# Shaping a minibinder against an HTH LytTR-type domain

The surface covered by the binder was made largely of loops, with a few strand and helix residues alongside, and it offered a mixture of polar, charged and nonpolar groups. It belonged to an HTH LytTR-type domain-containing protein from Enterobacterales. All structures here were computed, as was every verdict on whether a change strengthened, weakened or maintained binding; nothing was measured.

Target sequence, possibly one domain of the protein: MAESGFISLELSRSQAPVTISKTAILFAEADNDTPESTHLHCVGGITHTVNGVFNDIAELLPRFIKTHRRDNGQPAVAIHDWNVSYIEKGNDASAVVYFTESGSSITVRESYEDIIAKFHAL

Starting minibinder, 80 residues: QFELPAKKRLTLKQVKEAMAIKYGNDFPVKDMLAILSGFAEGEAESEDDDGAEFTVDFVALKENNPPLFRSFEYWLKKNQ

The two are predicted to dock like this:
Amino acid sequence: MAESGFISLELSRSQAPVTISKTAILFAEADNDTPESTHLHCVGGITHTVNGVFNDIAELLPRFIKTHRRDNGQPAVAIHDWNVSYIEKGNDASAVVYFTESGSSITVRESYEDIIAKFHAL
Amino acid sequence: QFELPAKKRLTLKQVKEAMAIKYGNDFPVKDMLAILSGFAEGEAESEDDDGAEFTVDFVALKENNPPLFRSFEYWLKKNQ
Repeated sequence: MAESGFISLELSRSQAPVTISKTAILFAEADNDTPESTHLHCVGGITHTVNGVFNDIAELLPRFIKTHRRDNGQPAVAIHDWNVSYIEKGNDASAVVYFTESGSSITVRESYEDIIAKFHAL
Repeated sequence: QFELPAKKRLTLKQVKEAMAIKYGNDFPVKDMLAILSGFAEGEAESEDDDGAEFTVDFVALKENNPPLFRSFEYWLKKNQ
């Protein structure tokens, strides 16, 4: 099934249109401060904050792995598996997801065993 | 014209919907209830007791967990 590798959204601050490559997204994250916005953390240290509640944005990203960060107030995240390099077991039922982009990682509020099961089920 | 009361009685179903704005649709209900216990009075007999009622303290929530407060505020505006 062919599916566009791009999504077209609006930047929350400017309301300007933006078209983002899905492969550029490391992970999407619910915006703690603005419920109707979502952060798209992209390669190159670039973060786009776009209009859309997290659940609506996640529906545009169906193959992304859904879980939660352990830190930052435990927001929902959706992780693009293509940008994950490796995953390590963390402390207290957590795991650290390392991205192919050097120096980038997030700690997820999900055990190593549970998160790797999600990645293997893709 | 929309004014939030200091406290409001919400069902567990409503609480789940409001918290899902921040936590998504797949956040464990047990963990939702643990977070909620600092800001609400009420109890559910099980995680599926969607009719259970909680009195949510929005003053305390706004003061001590502003991101979660914003999720409840957004939900209430959309559902009133």

The binder met this surface with the end of helix 1, the following loop, and parts of helices 2 and 4. Each mutant was made from, and compared with, the current lead, meaning the best design up to that point.

## The end of helix 1 and the adjoining loop

The first substitution, Gly24Lys, replaced a binder loop glycine that only grazed target Phe54, Asn55 and Ala76. The mutant was predicted to bind far worse and could not be placed reliably on the target. Glycine needs little room and permits unusual backbone angles, and either property may have mattered at this turn.

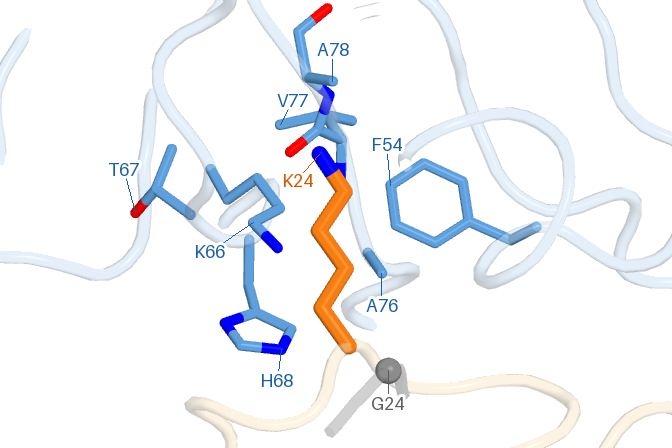
Gly24Lys laid onto the lead's pose, with the old residue in gray, the new side chain in orange and target residues, including Phe54, Lys66 and Ala76, in blue. Dashes in these pictures mark polar contacts in a single prediction; the text goes by what most predictions agree on, which may be fewer bonds.

Tyr23Arg and Asp26Thr came together. Binder Tyr23 had a backbone hydrogen bond to target His68 and rested against Gln74, while Asp26 brushed target Lys66 and His68. The modelled interface deteriorated sharply, leaving no dependable binding arrangement. Losing the ring, losing the acid or making the region more positive could each have contributed.

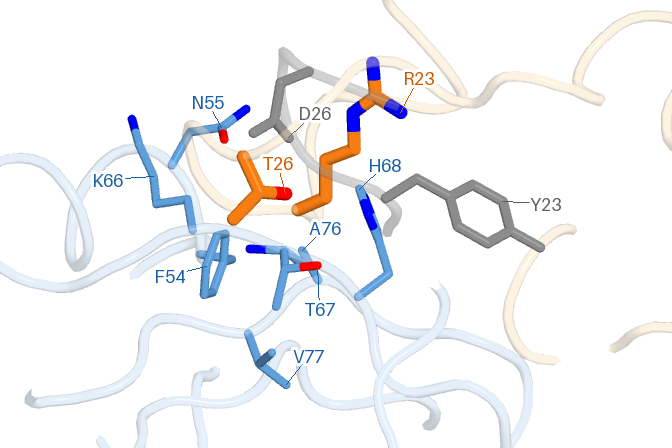
Tyr23Arg and Asp26Thr overlaid on the lead's pose near target Lys66, His68 and Ala76.

Tyr23Thr changed only the tyrosine beside target His68 and Gln74. The predicted effect was strongly negative, and the binder's position became uncertain. Threonine is short and branched near the backbone, so it probably could not cover the surface that the ring had reached.

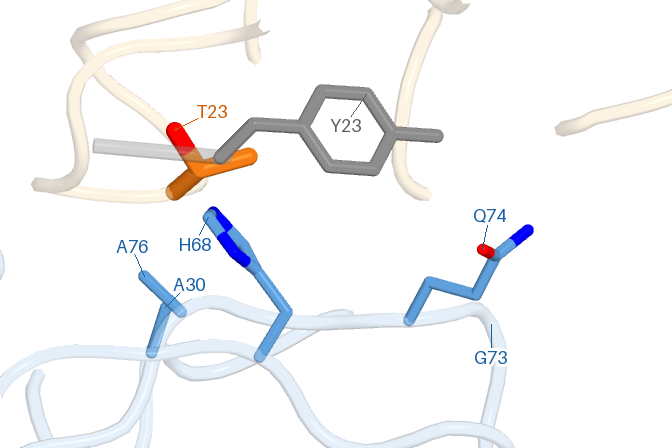
Tyr23Thr superimposed on the lead's pose beside target His68, Gly73 and Gln74.

Ala20Leu enlarged a helix 1 residue whose backbone was hydrogen-bonded to target Asn55. This mutant was predicted to bind much worse, with no well-defined complex. A backbone bond requires close approach, which the bulkier leucine may have obstructed.

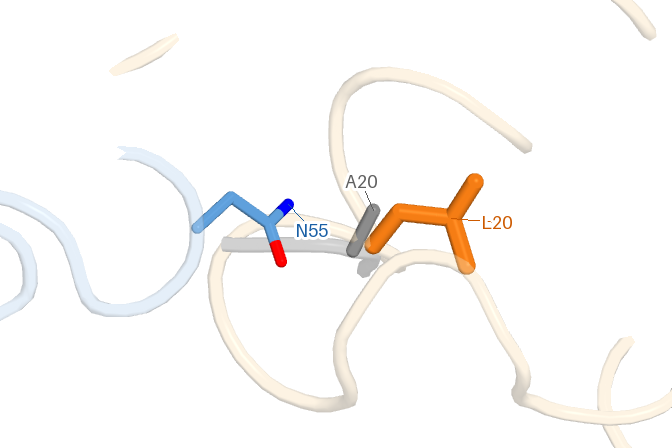
Ala20Leu with target Asn55.

Lys22Arg exchanged one long, positive side chain for another. The binder's lysine had made hydrogen bonds to target Asn32 and the backbone of Gly73, and its main chain had paired with that of target Ala76. Predicted binding was essentially unchanged, so lysine stayed. Arginine kept the Asn32 and Gly73 bonds and leaned on target Pro75 but lacked the Ala76 bond, apparently an even trade.

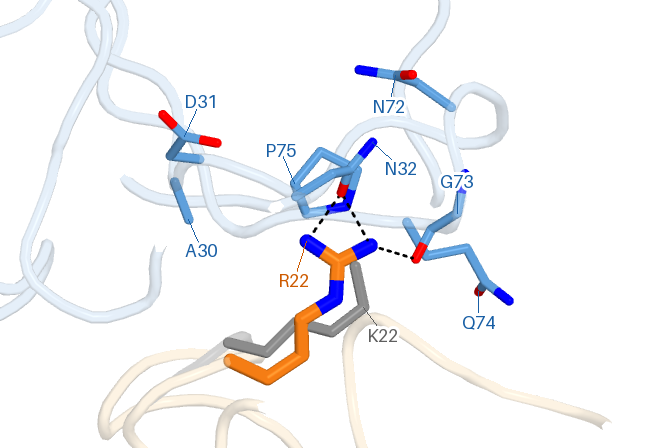
Lys22Arg among target Asn32, Gly73 and Pro75.

Lys22Asp put a short acid in place of the same lysine, with its links to target Asn32, Gly73 and Ala76. The modelled interface deteriorated severely, and no trustworthy placement emerged. Aspartate probably lacked the reach for this site, and its charged side chain could not donate a hydrogen bond to a backbone carbonyl.

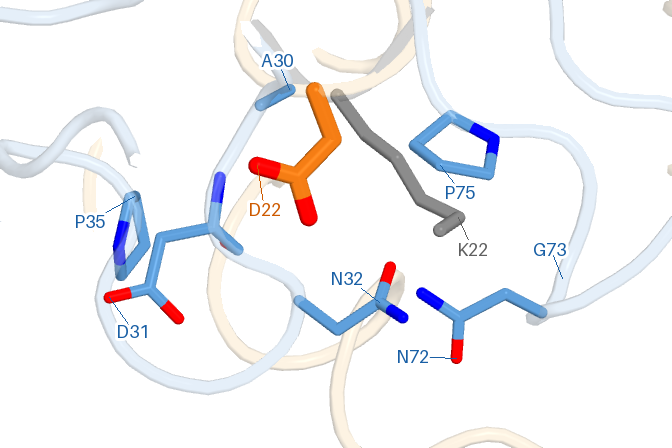
Lys22Asp laid onto the lead's pose near target Asp31, Asn32 and Gly73.

## The contacts of helices 2 and 4

In helix 2, Asp31Tyr replaced the binder aspartate that formed a salt bridge with target Arg109. The predicted effect was negative. The mutant had no reliable docked position, suggesting that a neutral ring could not stand in for the charge pair.

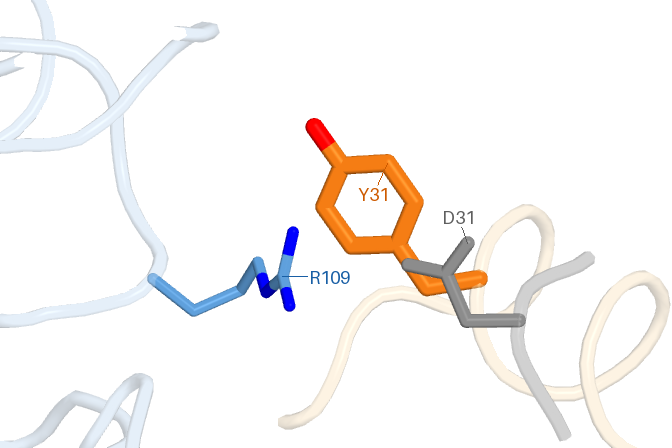
Binder Asp31Tyr beside target Arg109.

In helix 4, Tyr74Asp replaced a ring that lay across target Pro35, Glu36 and Val53. The mutant was predicted to bind far worse, and its orientation was unresolved. It likely gave up nonpolar contact with the proline and valine while bringing a negative charge near Glu36.

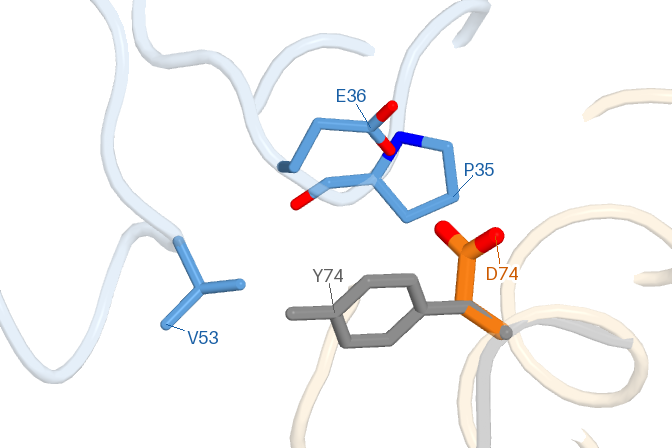
Tyr74Asp overlaid on the lead's pose with target Pro35, Glu36 and Val53.

## The target surface around Gly73 and His68

Lys22Trp, still made from the starting design, placed a large aromatic residue where lysine had bonded to target Asn32, Gly73 and Ala76. The modelled interface improved, and this mutant became the current lead. Tryptophan retained the Gly73 and Ala76 bonds and nestled against target Ala30, Asn32, Gly73 and Pro75, while binder Asn25 gained packing against target Asn55. The indole ring offers both a broad face and an NH donor, which probably outweighed the lost hydrogen bond to Asn32.

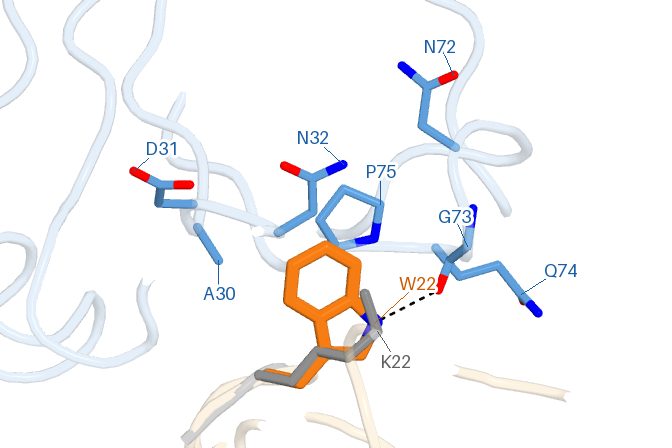
Lys22Trp among target Ala30, Asn32, Gly73 and Pro75.

Phe27Leu altered a binder loop residue that touched target His68 and Arg109. The predicted effect was positive, and leucine was carried forward. It kept only the His68 contact, but binder Tyr23 now also pressed against His68, and binder Asp26 against target Lys66. Removing the rigid ring may have let these neighbors settle closer.

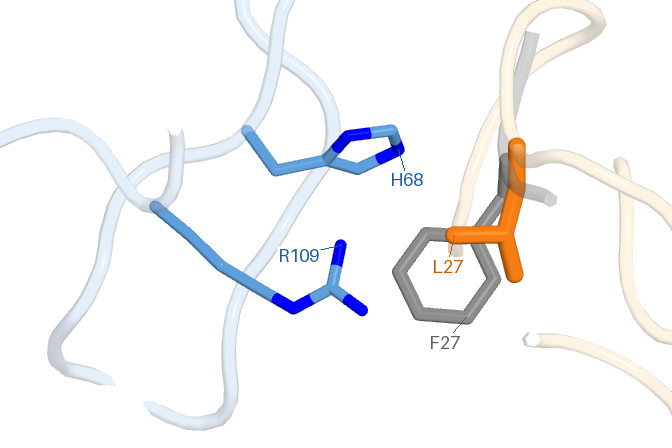
Phe27Leu with target His68 and Arg109.

The next mutant combined Leu27Met, at the contact with target His68, and Leu61Met, at a helix 3 position with no persistent target contact. It was predicted to bind better, and both substitutions entered the current lead. Met27 still lay against His68 and Met61 gained no steady partner, so the contacts did not explain the gain, and neither substitution could be credited alone.

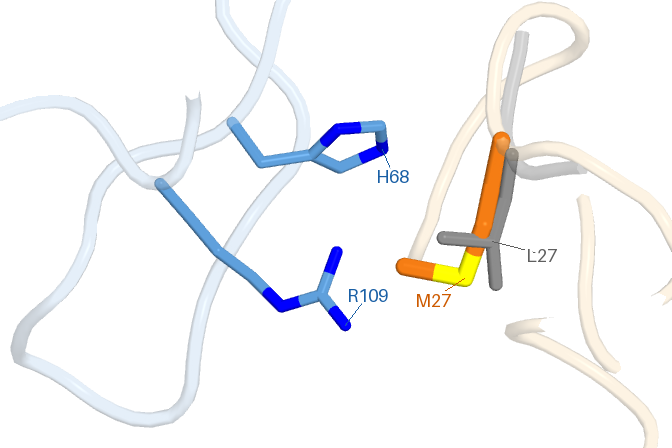
Leu27Met near target His68 and Arg109.

## The target patch at Pro35 and Val53

Tyr74Glu introduced an acid one carbon longer than aspartate where the binder's tyrosine covered target Pro35, Glu36 and Val53. The modelled interface deteriorated greatly, and no convincing complex formed. The similar outcomes of both acids suggested that lost ring packing, repulsion from Glu36, or both, mattered more than the acid's length.

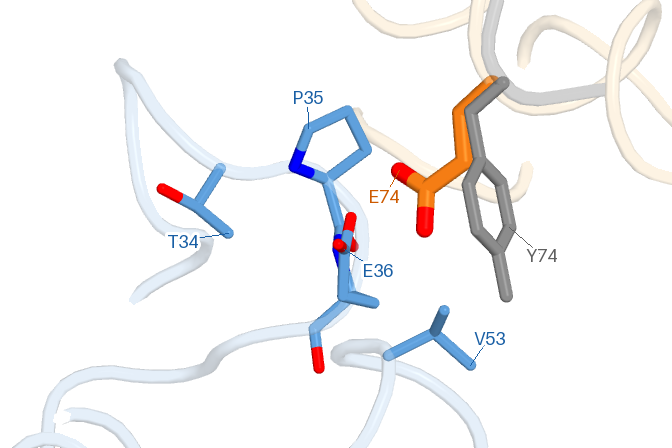
Tyr74Glu superimposed on the lead's pose by target Pro35, Glu36 and Val53.

## The site between target Asn32 and Pro75

Trp22Arg replaced a tryptophan that by now contacted target Ala30, Asp31, Asn32, Gly73 and Pro75 and bonded to the backbones of Gly73 and Ala76. The mutant was predicted to bind worse. Arginine kept those bonds and the Pro75 contact, and added hydrogen bonds to target Asn32 and the Asn72 backbone. The extra polar links apparently did not repay the loss of a ring.

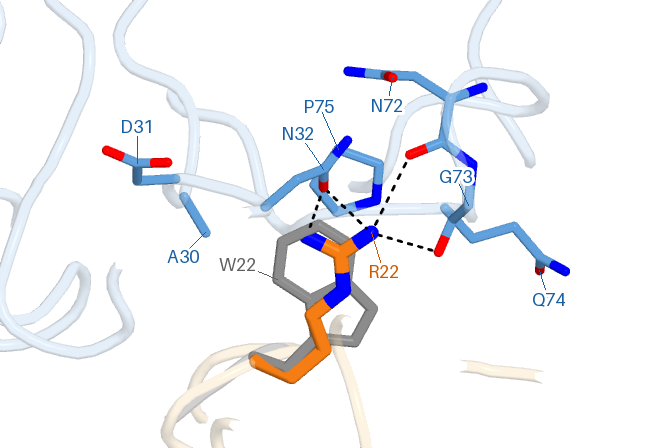
Trp22Arg among target Asn32, Asn72, Gly73 and Pro75.

Trp22His put a smaller ring into the site that tryptophan occupied between target Ala30, Asn32 and Pro75. The predicted effect was about neutral, and the current lead kept tryptophan. Histidine preserved the Gly73 and Ala76 bonds, although its packing was confined to Pro75. A ring bearing a hydrogen-bond donor thus seemed more important than sheer size.

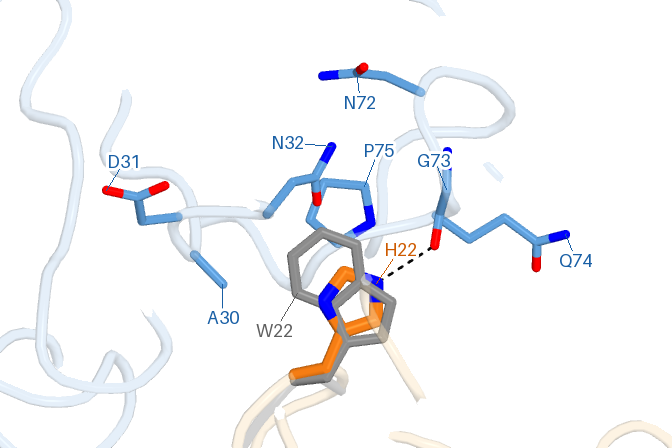
Trp22His beside target Asn32, Gly73 and Pro75.

Trp22Asn, at the same tryptophan spanning target Asn32, Gly73 and Pro75, was paired with Ala60Leu, at a helix 3 residue without lasting target contact. The predicted effect was strongly negative. Asn22 retained only the main-chain bond to target Ala76, Leu60 found no steady partner, and binder Ala20 lost its bond to target Asn55. Asparagine may have left the site underfilled, although an effect of Leu60 on the binder's fold could not be excluded.

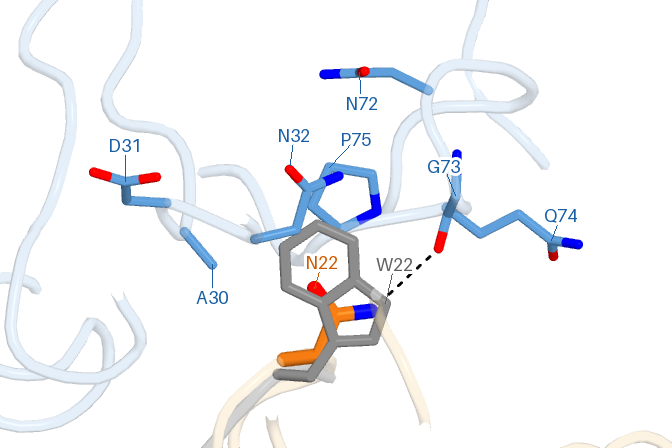
Trp22Asn with target Ala30, Asn32, Gly73 and Pro75.

## The surface at target His68 and Gln74

Met27Tyr placed an aromatic side chain where the binder's methionine rested on target His68. The modelled interface deteriorated markedly. Tyrosine still touched His68 and even made a hydrogen bond to target Gln74, but binder Asp26 lost its contact with target Lys66. That contact had appeared when Phe27 was replaced, so a ring here plausibly kept the loop from seating well.

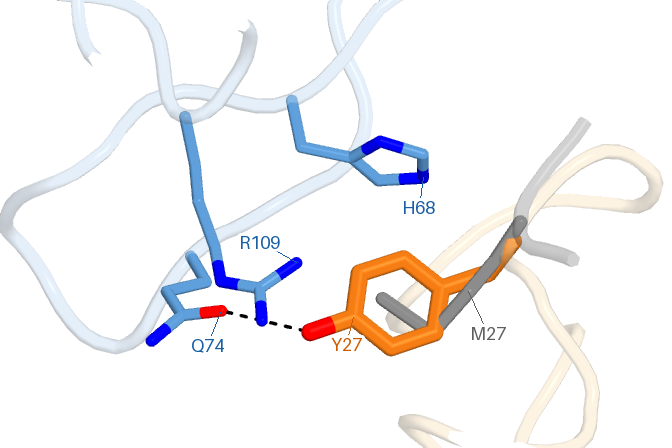
Met27Tyr near target His68, Gln74 and Arg109.

Tyr23Arg, this time alone, replaced a tyrosine that now lay against target His68 and Gln74 and held a backbone bond to His68. The mutant was predicted to bind far worse and had no credible placement. Since neither long arginine nor short threonine had served here, the flat ring was probably the important feature.

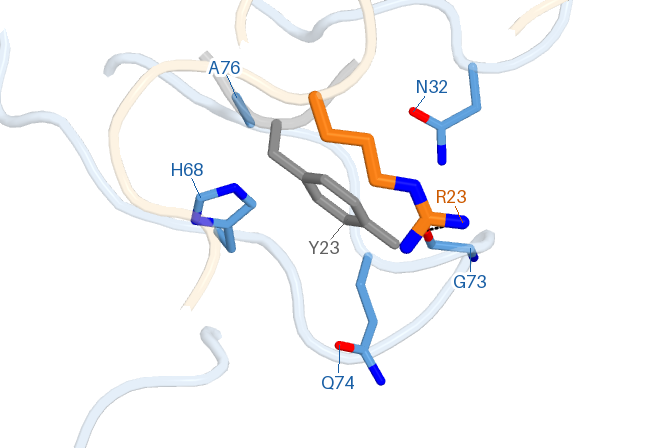
Tyr23Arg beside target His68, Gln74 and Ala76.

## The interface as a whole

The best design carried Lys22Trp, Phe27Met (by way of leucine) and Leu61Met. It was predicted to bind far better than the starting design, and its interface was modelled with confidence.

Final sequence: QFELPAKKRLTLKQVKEAMAIWYGNDMPVKDMLAILSGFAEGEAESEDDDGAEFTVDFVAMKENNPPLFRSFEYWLKKNQ

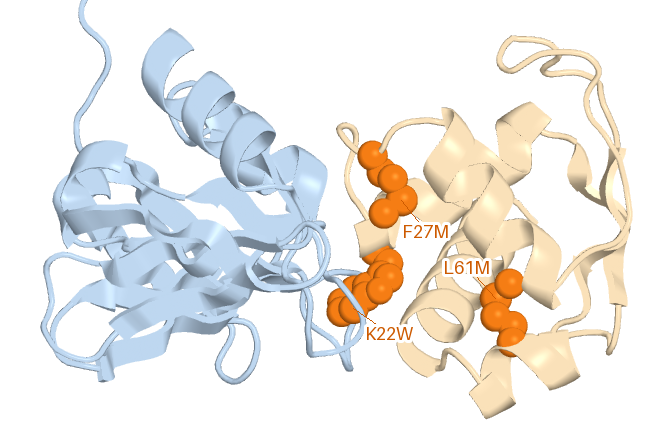
The final complex, with the target in pale blue, the binder in pale orange and the side chains that differ from the start as orange spheres.

The predictions favored an interface centered on binder residues 20 to 27. Position 22 did best with an aromatic ring able to cover target Pro75 and donate a hydrogen bond to the Gly73 backbone: tryptophan, or about equally histidine. Long, positive side chains were less favorable there, and mutants with short, polar ones fared much worse. Beside target His68, the predictions favored tyrosine at binder position 23 but a nonaromatic, hydrophobic side chain, methionine or leucine, at position 27.

Around this center, the models favored keeping binder Ala20 and Gly24 small, binder Asp31 acidic opposite target Arg109, and binder Tyr74 aromatic over target Pro35 and Val53. The changes to avoid were added bulk at 20 or 24, acids at 22 or 74, loss of the ring at 23 or the charge at 31, and a ring at 27, even one that brought a new hydrogen bond.